# Reading a minibinder's interface with phosphoglycolate phosphatase

The surface covered on this bacterial phosphoglycolate phosphatase combines a hydrophobic patch, rich in phenylalanines, with nearby lysines and aspartates. An 80-residue minibinder lies across it, mainly using its second and third helices.

Target sequence: MQTIPSIIAVDMDGTFLTDSKTFDTERFARILPRLQAQGIHFVVASGNTHAKLQDYMRGFENQGLTYIAENGAYLADDSGQLAVHPFLDEDVPRVIEIVQGLDQIGLLVCTTEGIYLPKDRCDQIVHMIRGYFEDTGQELPETLTLEDFAAFFFPGSVMVDSIEDFEGAPIKFPLLTPPKQTQQLSVYLREALPQTVTPMVSGFGAIDLVRTGVNKATGLKDLCERLNADPAGILAFGDGENDMEMLRYAGWGVAMSNAPEVVRNAADEVIGSNEEQAVLEYLEQLLDRLEASQ

Starting binder: SKEAAKKIYEKYKDELEETTPEKIGPFIFRVGIDVMQDPGFDPDDKNRLVKYLVDLFRERPKKSLDQVKNIFTNIFKSFM

Folding the sequences together gives this model.
């Protein structure tokens, strides 16, 4: 890329972050002012909550970072919320009805205000975790409380009496599923849910219900509209299938070497791995080149 | 928090070396519970360590056992 990008967007897990959830903070502290001197907005993009992204970027508060959280459902900066793409109002009660009809499925709701764990689903969560330990032949700790389960699996969640007792606009419904049933449940949910809600397998025994069509490119589009910026000026980095819309939307999409082949083929360029801190290396080389031409 | 992280790591390091793919998930969970219940952590450090262990737990099926062991060790070393 020989022109100055207006926006640099980086995926976090598997891209900007090592597998241990760290990055070279001293190196980034030297890079960020140089990006700002070129007029470049730095954006972190992730499926994680805004709070978790802020935690990853501790030490860089109030330094003009933009956050695309919740796979594009939530856009924020230092001033707070900039845009949100919640579920359609009519979909929320339908999702709740469908999931409450399923046995042994933990259900939470993520909103603009936080993560809510309904007490009336807690027995199902405990039952599923107990089954997991029994299947591996391991004993549960005698000191284990429901609060311990919640704190471990859903850090920062707030317990409420019922799933309807949340505050804010719903943006995600995390499901905790029996691991052996996760794929079958995903197929069922895709058939049962409204077309505007998509189940996504998000990990071991985990399915996230998300608003269809909302992705990291959605957040970049919101940001471009706010800045009156052309998407052709976006330089984006990613490693996962949930980055492909962002990489295609950007004027220049960069895949990590640790990305699956389908992601690498969707990018304009492939660089080193997240463990090598290849994003930071790329940005230094870009800045050196831009500064030398000035 | 350094002393508490070191204490917990030392408690579990031998089990970490001998664990299996079937046992590593429950192992990570048990370590996480010990961290949450240990009064020797500052609240912010406790929350960060637990979150990193949760991430490792959830991401482990995509990784080899050796990768998971290495990440576990590196997580704790970052607090020690």
């Amino acid at each position: 890329m020989q022109t100055i990008p207006s926006i640099i967007a980086v995926d976090m897990d598997g891209t900007f972050l090592t597998d241990s959830k760290t990055f070279d903070t001293e190196r980034f502290a030297r890079i960020l002012p140089r990006l700002q001197a070129q007029g470049i907005h730095f954006v972190v993009a992730s499926g994680n909550t805004h709070a978790k992204l802020q935690d990853y970027m501790r030490g860089f508060e109030n330094q003009g970072l933009t956050y695309i959280a919740e796979n594009g459902a939530y856009l924020a900066d230092d001033s707070g919320q900039l845009a949100v793409h919640p579920f359609l109002d009519e979909d929320v009660p339908r999702v709740i009805e469908i999931v409450q009809g399923l046995d042994q499925i933990g259900l939470l709701v993520c909103t603009t205000e936080g993560i809510y764990l309904p007490k009336d689903r807690c027995d199902q969560i405990v039952h599923m975790i107990r089954g997991y330990f029994e299947d591996t032949g391991q004993e549960l700790p005698e000191t284990l409380t429901l609060e311990d389960f919640a704190a471990f699996f859903f850090p920062g969640s707030v317990m409420v009496d019922s799933i309807e007792d949340f505050e804010g606009a719903p943006i995600k419904f995390p499901l905790l599923t029996p691991p052996k049933q996760t794929q079958q449940l995903s197929v069922y949910l895709r058939e049962a849910l409204p077309q505007t809600v998509t189940p996504m397998v998000s990990g071991f025994g985990a399915i996230d219900l998300v608003r269809t069509g909302v992705n990291k490119a959605t957040g970049l589009k919101d940001l471009c509209e706010r800045l009156n910026a052309d998407p052709a000026g976006i330089l984006a980095f990613g490693d996962g299938e949930n980055d492909m819309e962002m990489l295609r939307y950007a004027g220049w999409g960069v895949a990590m070497s640790n990305a699956p082949e389908v992601v690498r083929n969707a990018a304009d360029e492939v660089i080193g791995s997240n463990e090598e801190q290849a994003v930071l290396e790329y940005l230094e080389q870009l800045l050196d080149r831009l500064e030398a031409s000035q | 928090s350094k002393e508490a992280a070191k204490k917990i790591y030392e408690k579990y390091k031998d089990e970490l070396e001998e664990t299996t793919p079937e046992k590593i998930g429950p192992f990570i969970f048990r370590v996480g519970i010990d961290v949450m219940q240990d009064p020797g952590f500052d609240p912010d450090d406790k929350n960060r360590l637990v979150k990193y262990l949760v991430d490792l737990f959830r991401e482990r099926p995509k990784k080899s056992l050796d990768q998971v062991k290495n990440i576990f060790t590196n997580i704790f070393k970052s607090f020690m």

All structures and binding changes here are computed rather than measured, and reflect how a predictive model rates each variant's interface. Each trial makes one binder substitution in the reference, the best design so far.

## Trial 1: R58W

Binder R58, in helix 3, hydrogen-bonds to the backbone of target F153. With tryptophan here, predicted binding is essentially unchanged, and the reference stands. W58 keeps that bond and rests against target F153 and F154, but binder Q37 loses its hydrogen bond to target D148, possibly offsetting the added packing.

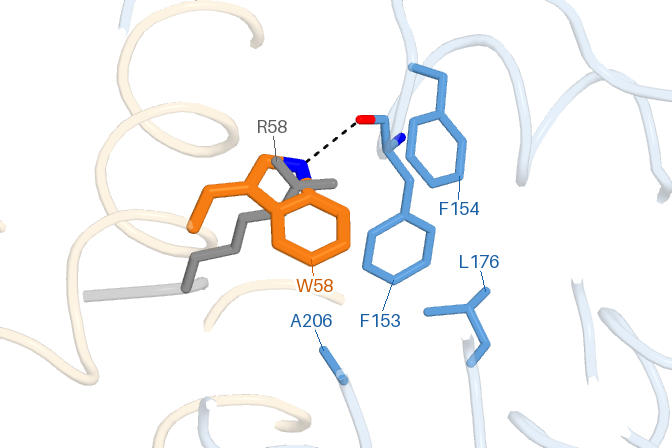
R58W, with the old side chain gray, the new one orange, and target F153, F154, L176 and A206 blue. The close-ups each come from a single predicted structure, whose polar contacts are dashed; the text counts only contacts that most of the models share.

## Trial 2: R30T

In helix 2, binder R30 only grazes target Q138 and P141. Threonine is expected neither to help nor to hurt, so arginine stays. T30 just brushes target F133, suggesting that neither side chain contributes much in this setting.

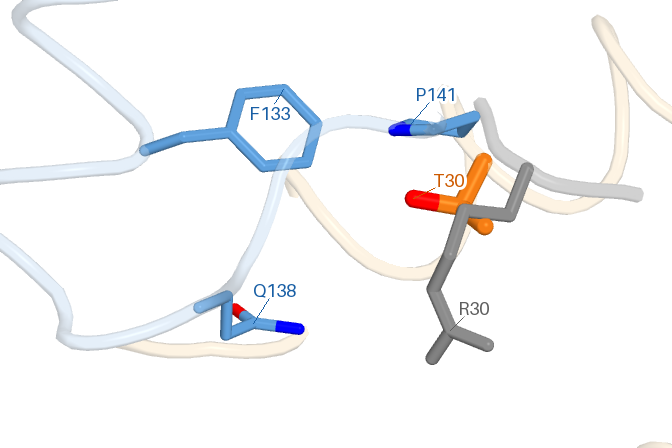
R30T beside target F133, Q138 and P141.

## Trial 3: R58Y

Tyrosine now replaces binder R58, the partner of target F153's backbone. Predicted binding is improved, and this becomes the reference. Y58 retains the hydrogen bond; elsewhere, binder I75 meets target S20, while binder Q37 loses its bond to target D148. Tyrosine may fit better than the bulkier tryptophan, though the contacts do not clearly explain the difference.

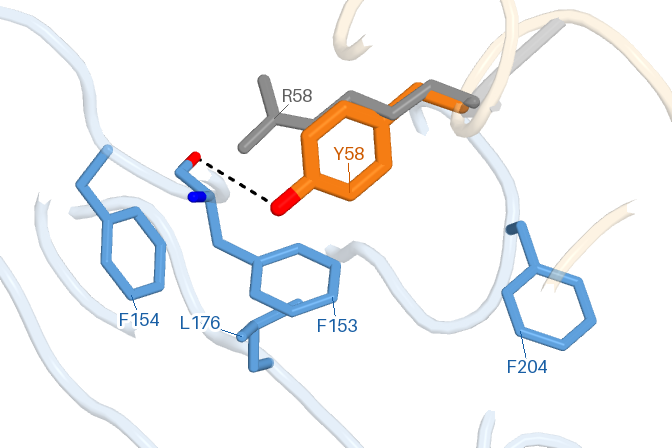
R58Y with target F153, F154, L176 and F204.

## Trial 4: F29W

Binder F29, in helix 2, nestles among target F133, L140, L144, F149, F152 and F153. The modelled interaction gets weaker with tryptophan, and F29 is kept. W29 cannot be placed reliably, so its contacts are unknown. Its larger ring system plausibly overfills this hydrophobic pocket.

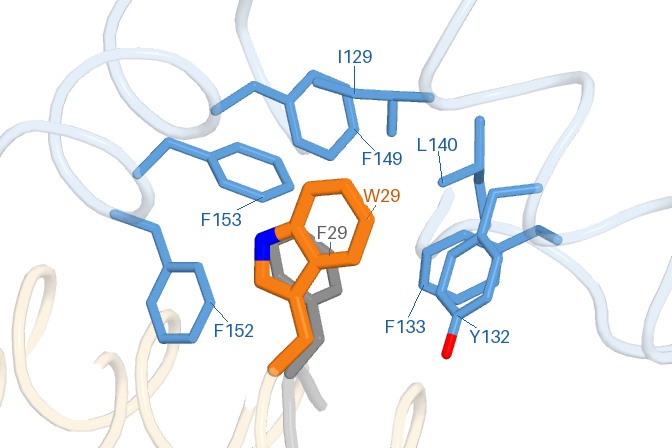
F29W among target residues including F133, L140, F149, F152 and F153.

## Trial 5: R60L

From helix 3, binder R60 hydrogen-bonds to target Y132 and lies against target F204. Leucine leaves predicted binding about the same and is not adopted. L60 has no consistent target partner, which suggests that the arginine's contacts are dispensable.

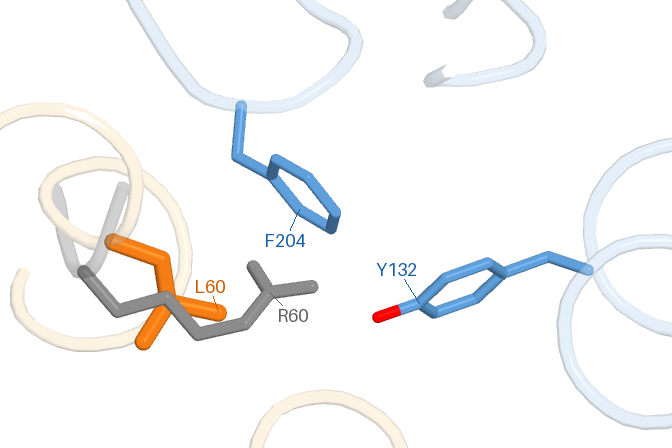
R60L near target Y132 and F204.

## Trial 6: F57V

Binder F57, in helix 3, sits against the aromatic target residues Y132, F153 and F204. Valine is expected to hurt, so phenylalanine remains. The position of V57 is uncertain, but a short, branched side chain probably cannot span the surface that the ring covers.

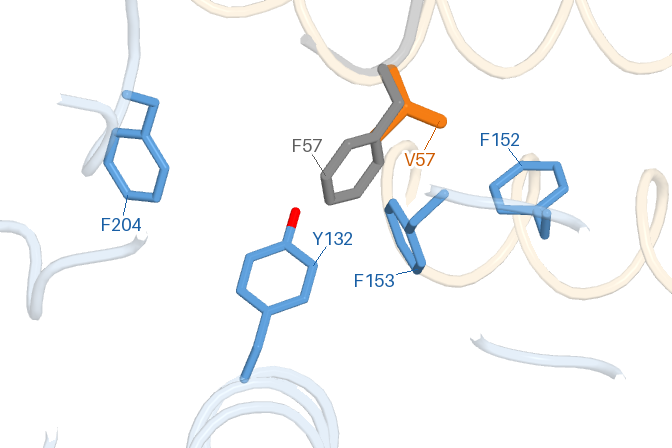
F57V with target Y132, F152, F153 and F204.

## Trial 7: Q37K

Binder Q37, in helix 2, currently makes only glancing contact with target L144 and D148. Predicted binding holds level with lysine, leaving the reference as it is. K37 forms a salt bridge with target D148, and binder K23 meets target Q138. Competition from water may leave the new charge pair with little net value.

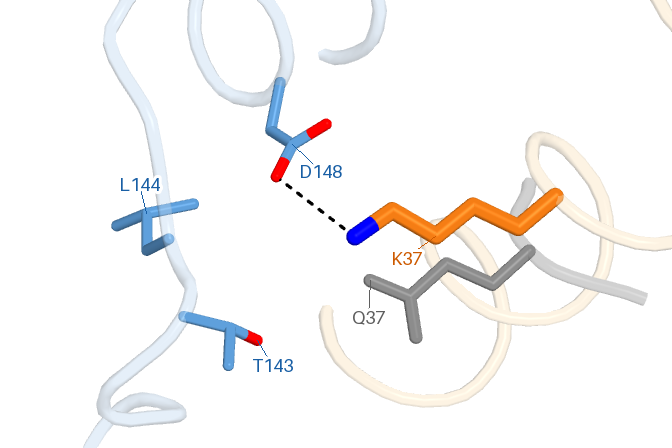
Q37K beside target T143, L144 and D148.

## Trial 8: N74D

In helix 4, binder N74 lightly touches target S20. Aspartate makes no appreciable difference to the modelled interaction and is set aside. D74 hydrogen-bonds to that serine while binder I75 loses contact with it, perhaps an even trade.

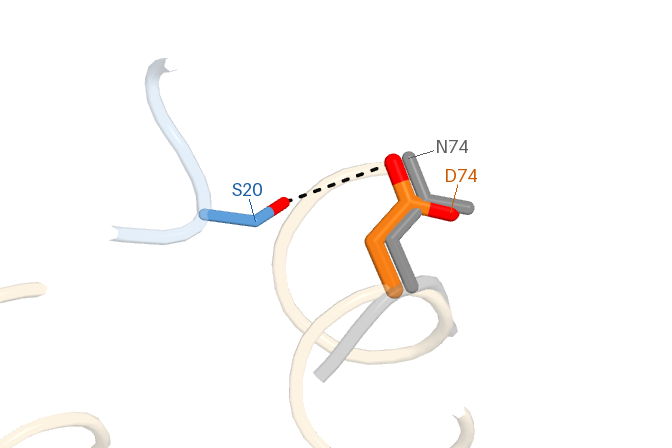
N74D next to target S20.

## Trial 9: D55E

Binder D55, in helix 3, forms a salt bridge with target K52, hydrogen-bonds to target Y56 and touches target K21. With glutamate, predicted binding is reduced, so aspartate stays. E55 keeps only K52 as a partner. Binder R48 also loses its packing against target R58, as do binder R60 and P61 against target F204. The charge is conserved, so the extra length may be disturbing how helix 3 sits.

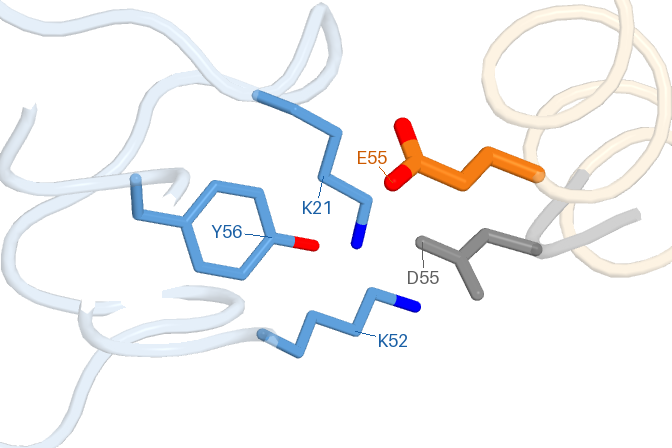
D55E with target K21, K52 and Y56.

## Trial 10: N47K

Binder N47, in helix 3, has no persistent contact with the target. Predicted binding is weaker with lysine, and the substitution is dropped. K47 has no dependable modelled position, leaving the cause unclear; added positive charge may be unwelcome here.

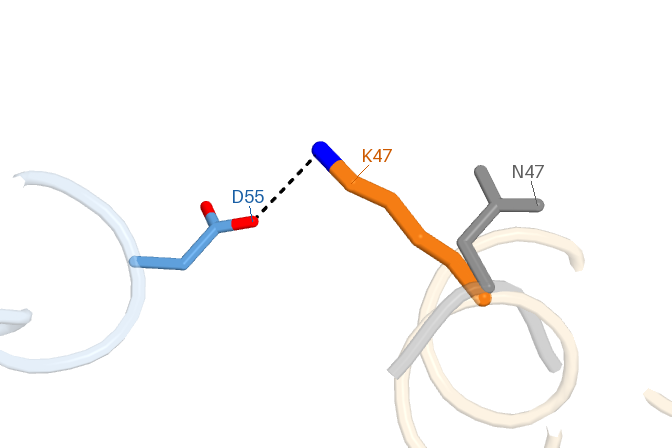
N47K shown with target D55.

## Trial 11: V54S

Binder V54, in helix 3, rests against target F152. With serine, the modelled interaction gets much stronger, and the reference now carries V54S alongside R58Y. S54 still touches F152 and also hydrogen-bonds to its backbone. Binder I28 gains contact with target F152, and binder Y58 with target L176, while binder M36 and R48 stop packing against target F152 and R58, respectively. The small hydroxyl-bearing side chain probably satisfies a backbone group that valine cannot, and may allow a closer fit.

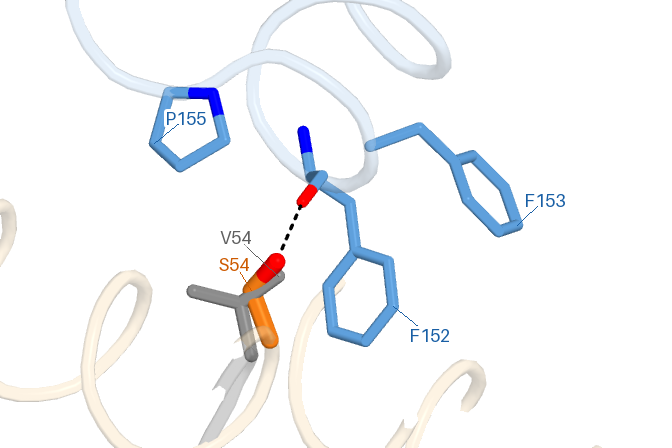
V54S beside target F152, F153 and P155.

## Trial 12: M36I

Binder M36, in helix 2, now contacts only target A151. Isoleucine is expected to help, and it joins the reference. I36 reaches target D148, A151 and F152. Binder I33 and Q37 engage target D148, and binder R48 regains target R58, although binder F29 loses target F149. The compact, less flexible side chain may seat this part of the helix more snugly.

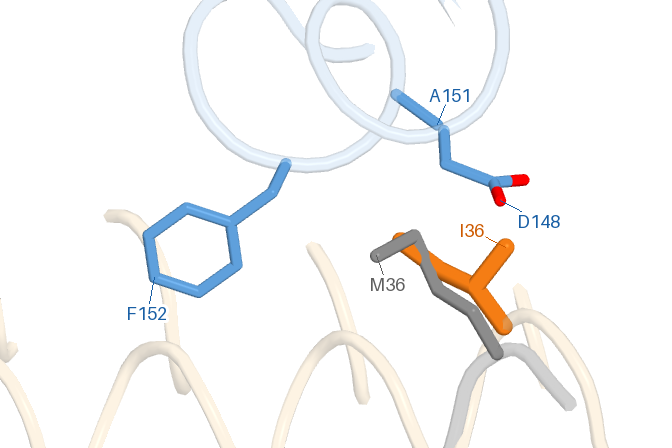
M36I with target D148, A151 and F152.

## Trial 13: D55N

In the current reference, binder D55 makes a salt bridge with target K52. Asparagine, similar in size but neutral, weakens predicted binding and is not kept. N55 merely skims target K21 and K52. Together with D55E, this suggests that both charge and length matter.

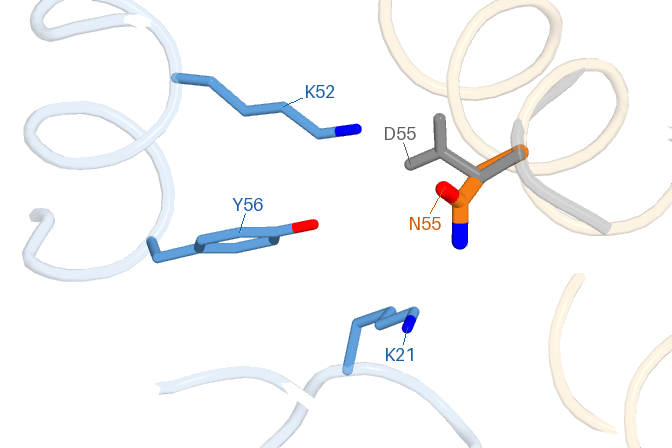
D55N near target K21, K52 and Y56.

## Trial 14: K63N

Binder K63, in a loop, pairs with target D19 in the starting design but has no stable partner in the reference. The modelled interaction gets weaker with asparagine, so lysine remains. N63 also lacks a partner, and binder I36 loses contact with target D148. The local contacts do not explain this result.

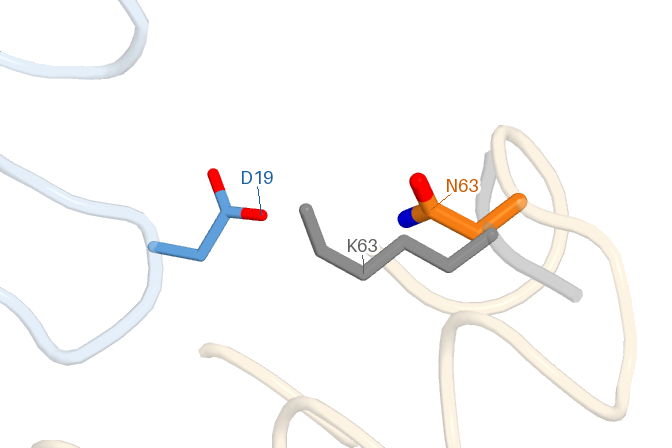
K63N shown with target D19.

## Trial 15: R30V

Binder R30 now hydrogen-bonds to target Q138. Valine is expected to hurt, and the reference is retained. V30 only brushes Q138; binder F29 regains target F149, while binder Y58 loses target L176. Losing the hydrogen bond is a plausible cause, since the neutral R30T substitution comes from a reference without that bond.

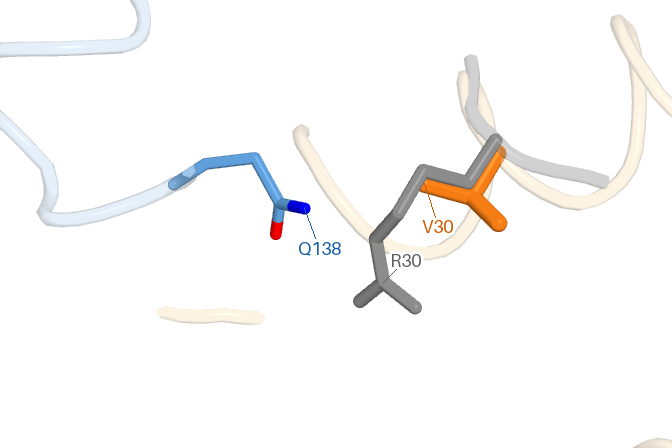
R30V beside target Q138.

## The resulting design

The best design overall, from trial 12, combines M36I, V54S and R58Y. Its predicted binding is much stronger than that of the starting binder, and its interface is modelled with confidence.

Final binder: SKEAAKKIYEKYKDELEETTPEKIGPFIFRVGIDVIQDPGFDPDDKNRLVKYLSDLFYERPKKSLDQVKNIFTNIFKSFM

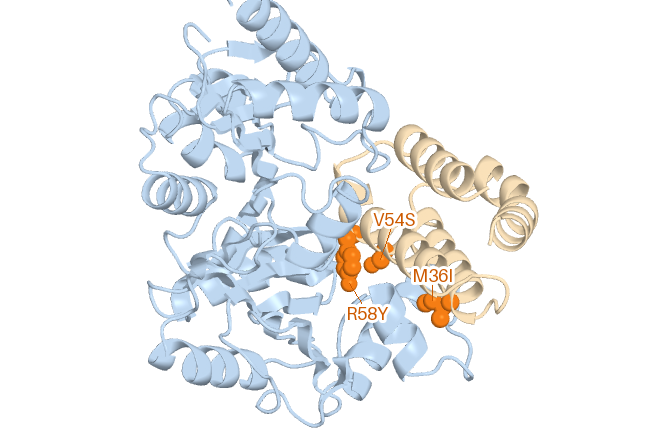
The whole final complex, with the target pale blue, the binder pale orange, and binder I36, S54 and Y58 as orange spheres.

## What this target wants from a binder

The predictions favor phenylalanines at binder positions 29 and 57, set against the aromatic patch around target F152 and F153, with a compact hydrophobic isoleucine at 36. They also favor hydrogen bonds to that patch's backbone, from a small serine at 54 and a tyrosine at 58. Among the binder's charged residues, they prefer a short, negative aspartate at 55 facing target K52, and arginine at 30 when it reaches target Q138.

The modelled results argue against tryptophan at binder position 29, valine at 57, and lengthening or neutralizing 55. Lysine at 47 and asparagine at 63 are also disfavored, for unclear reasons. Extra polar contacts from binder K37 or D74 bring no predicted gain, so a new bond is best judged by its effect on the whole interface.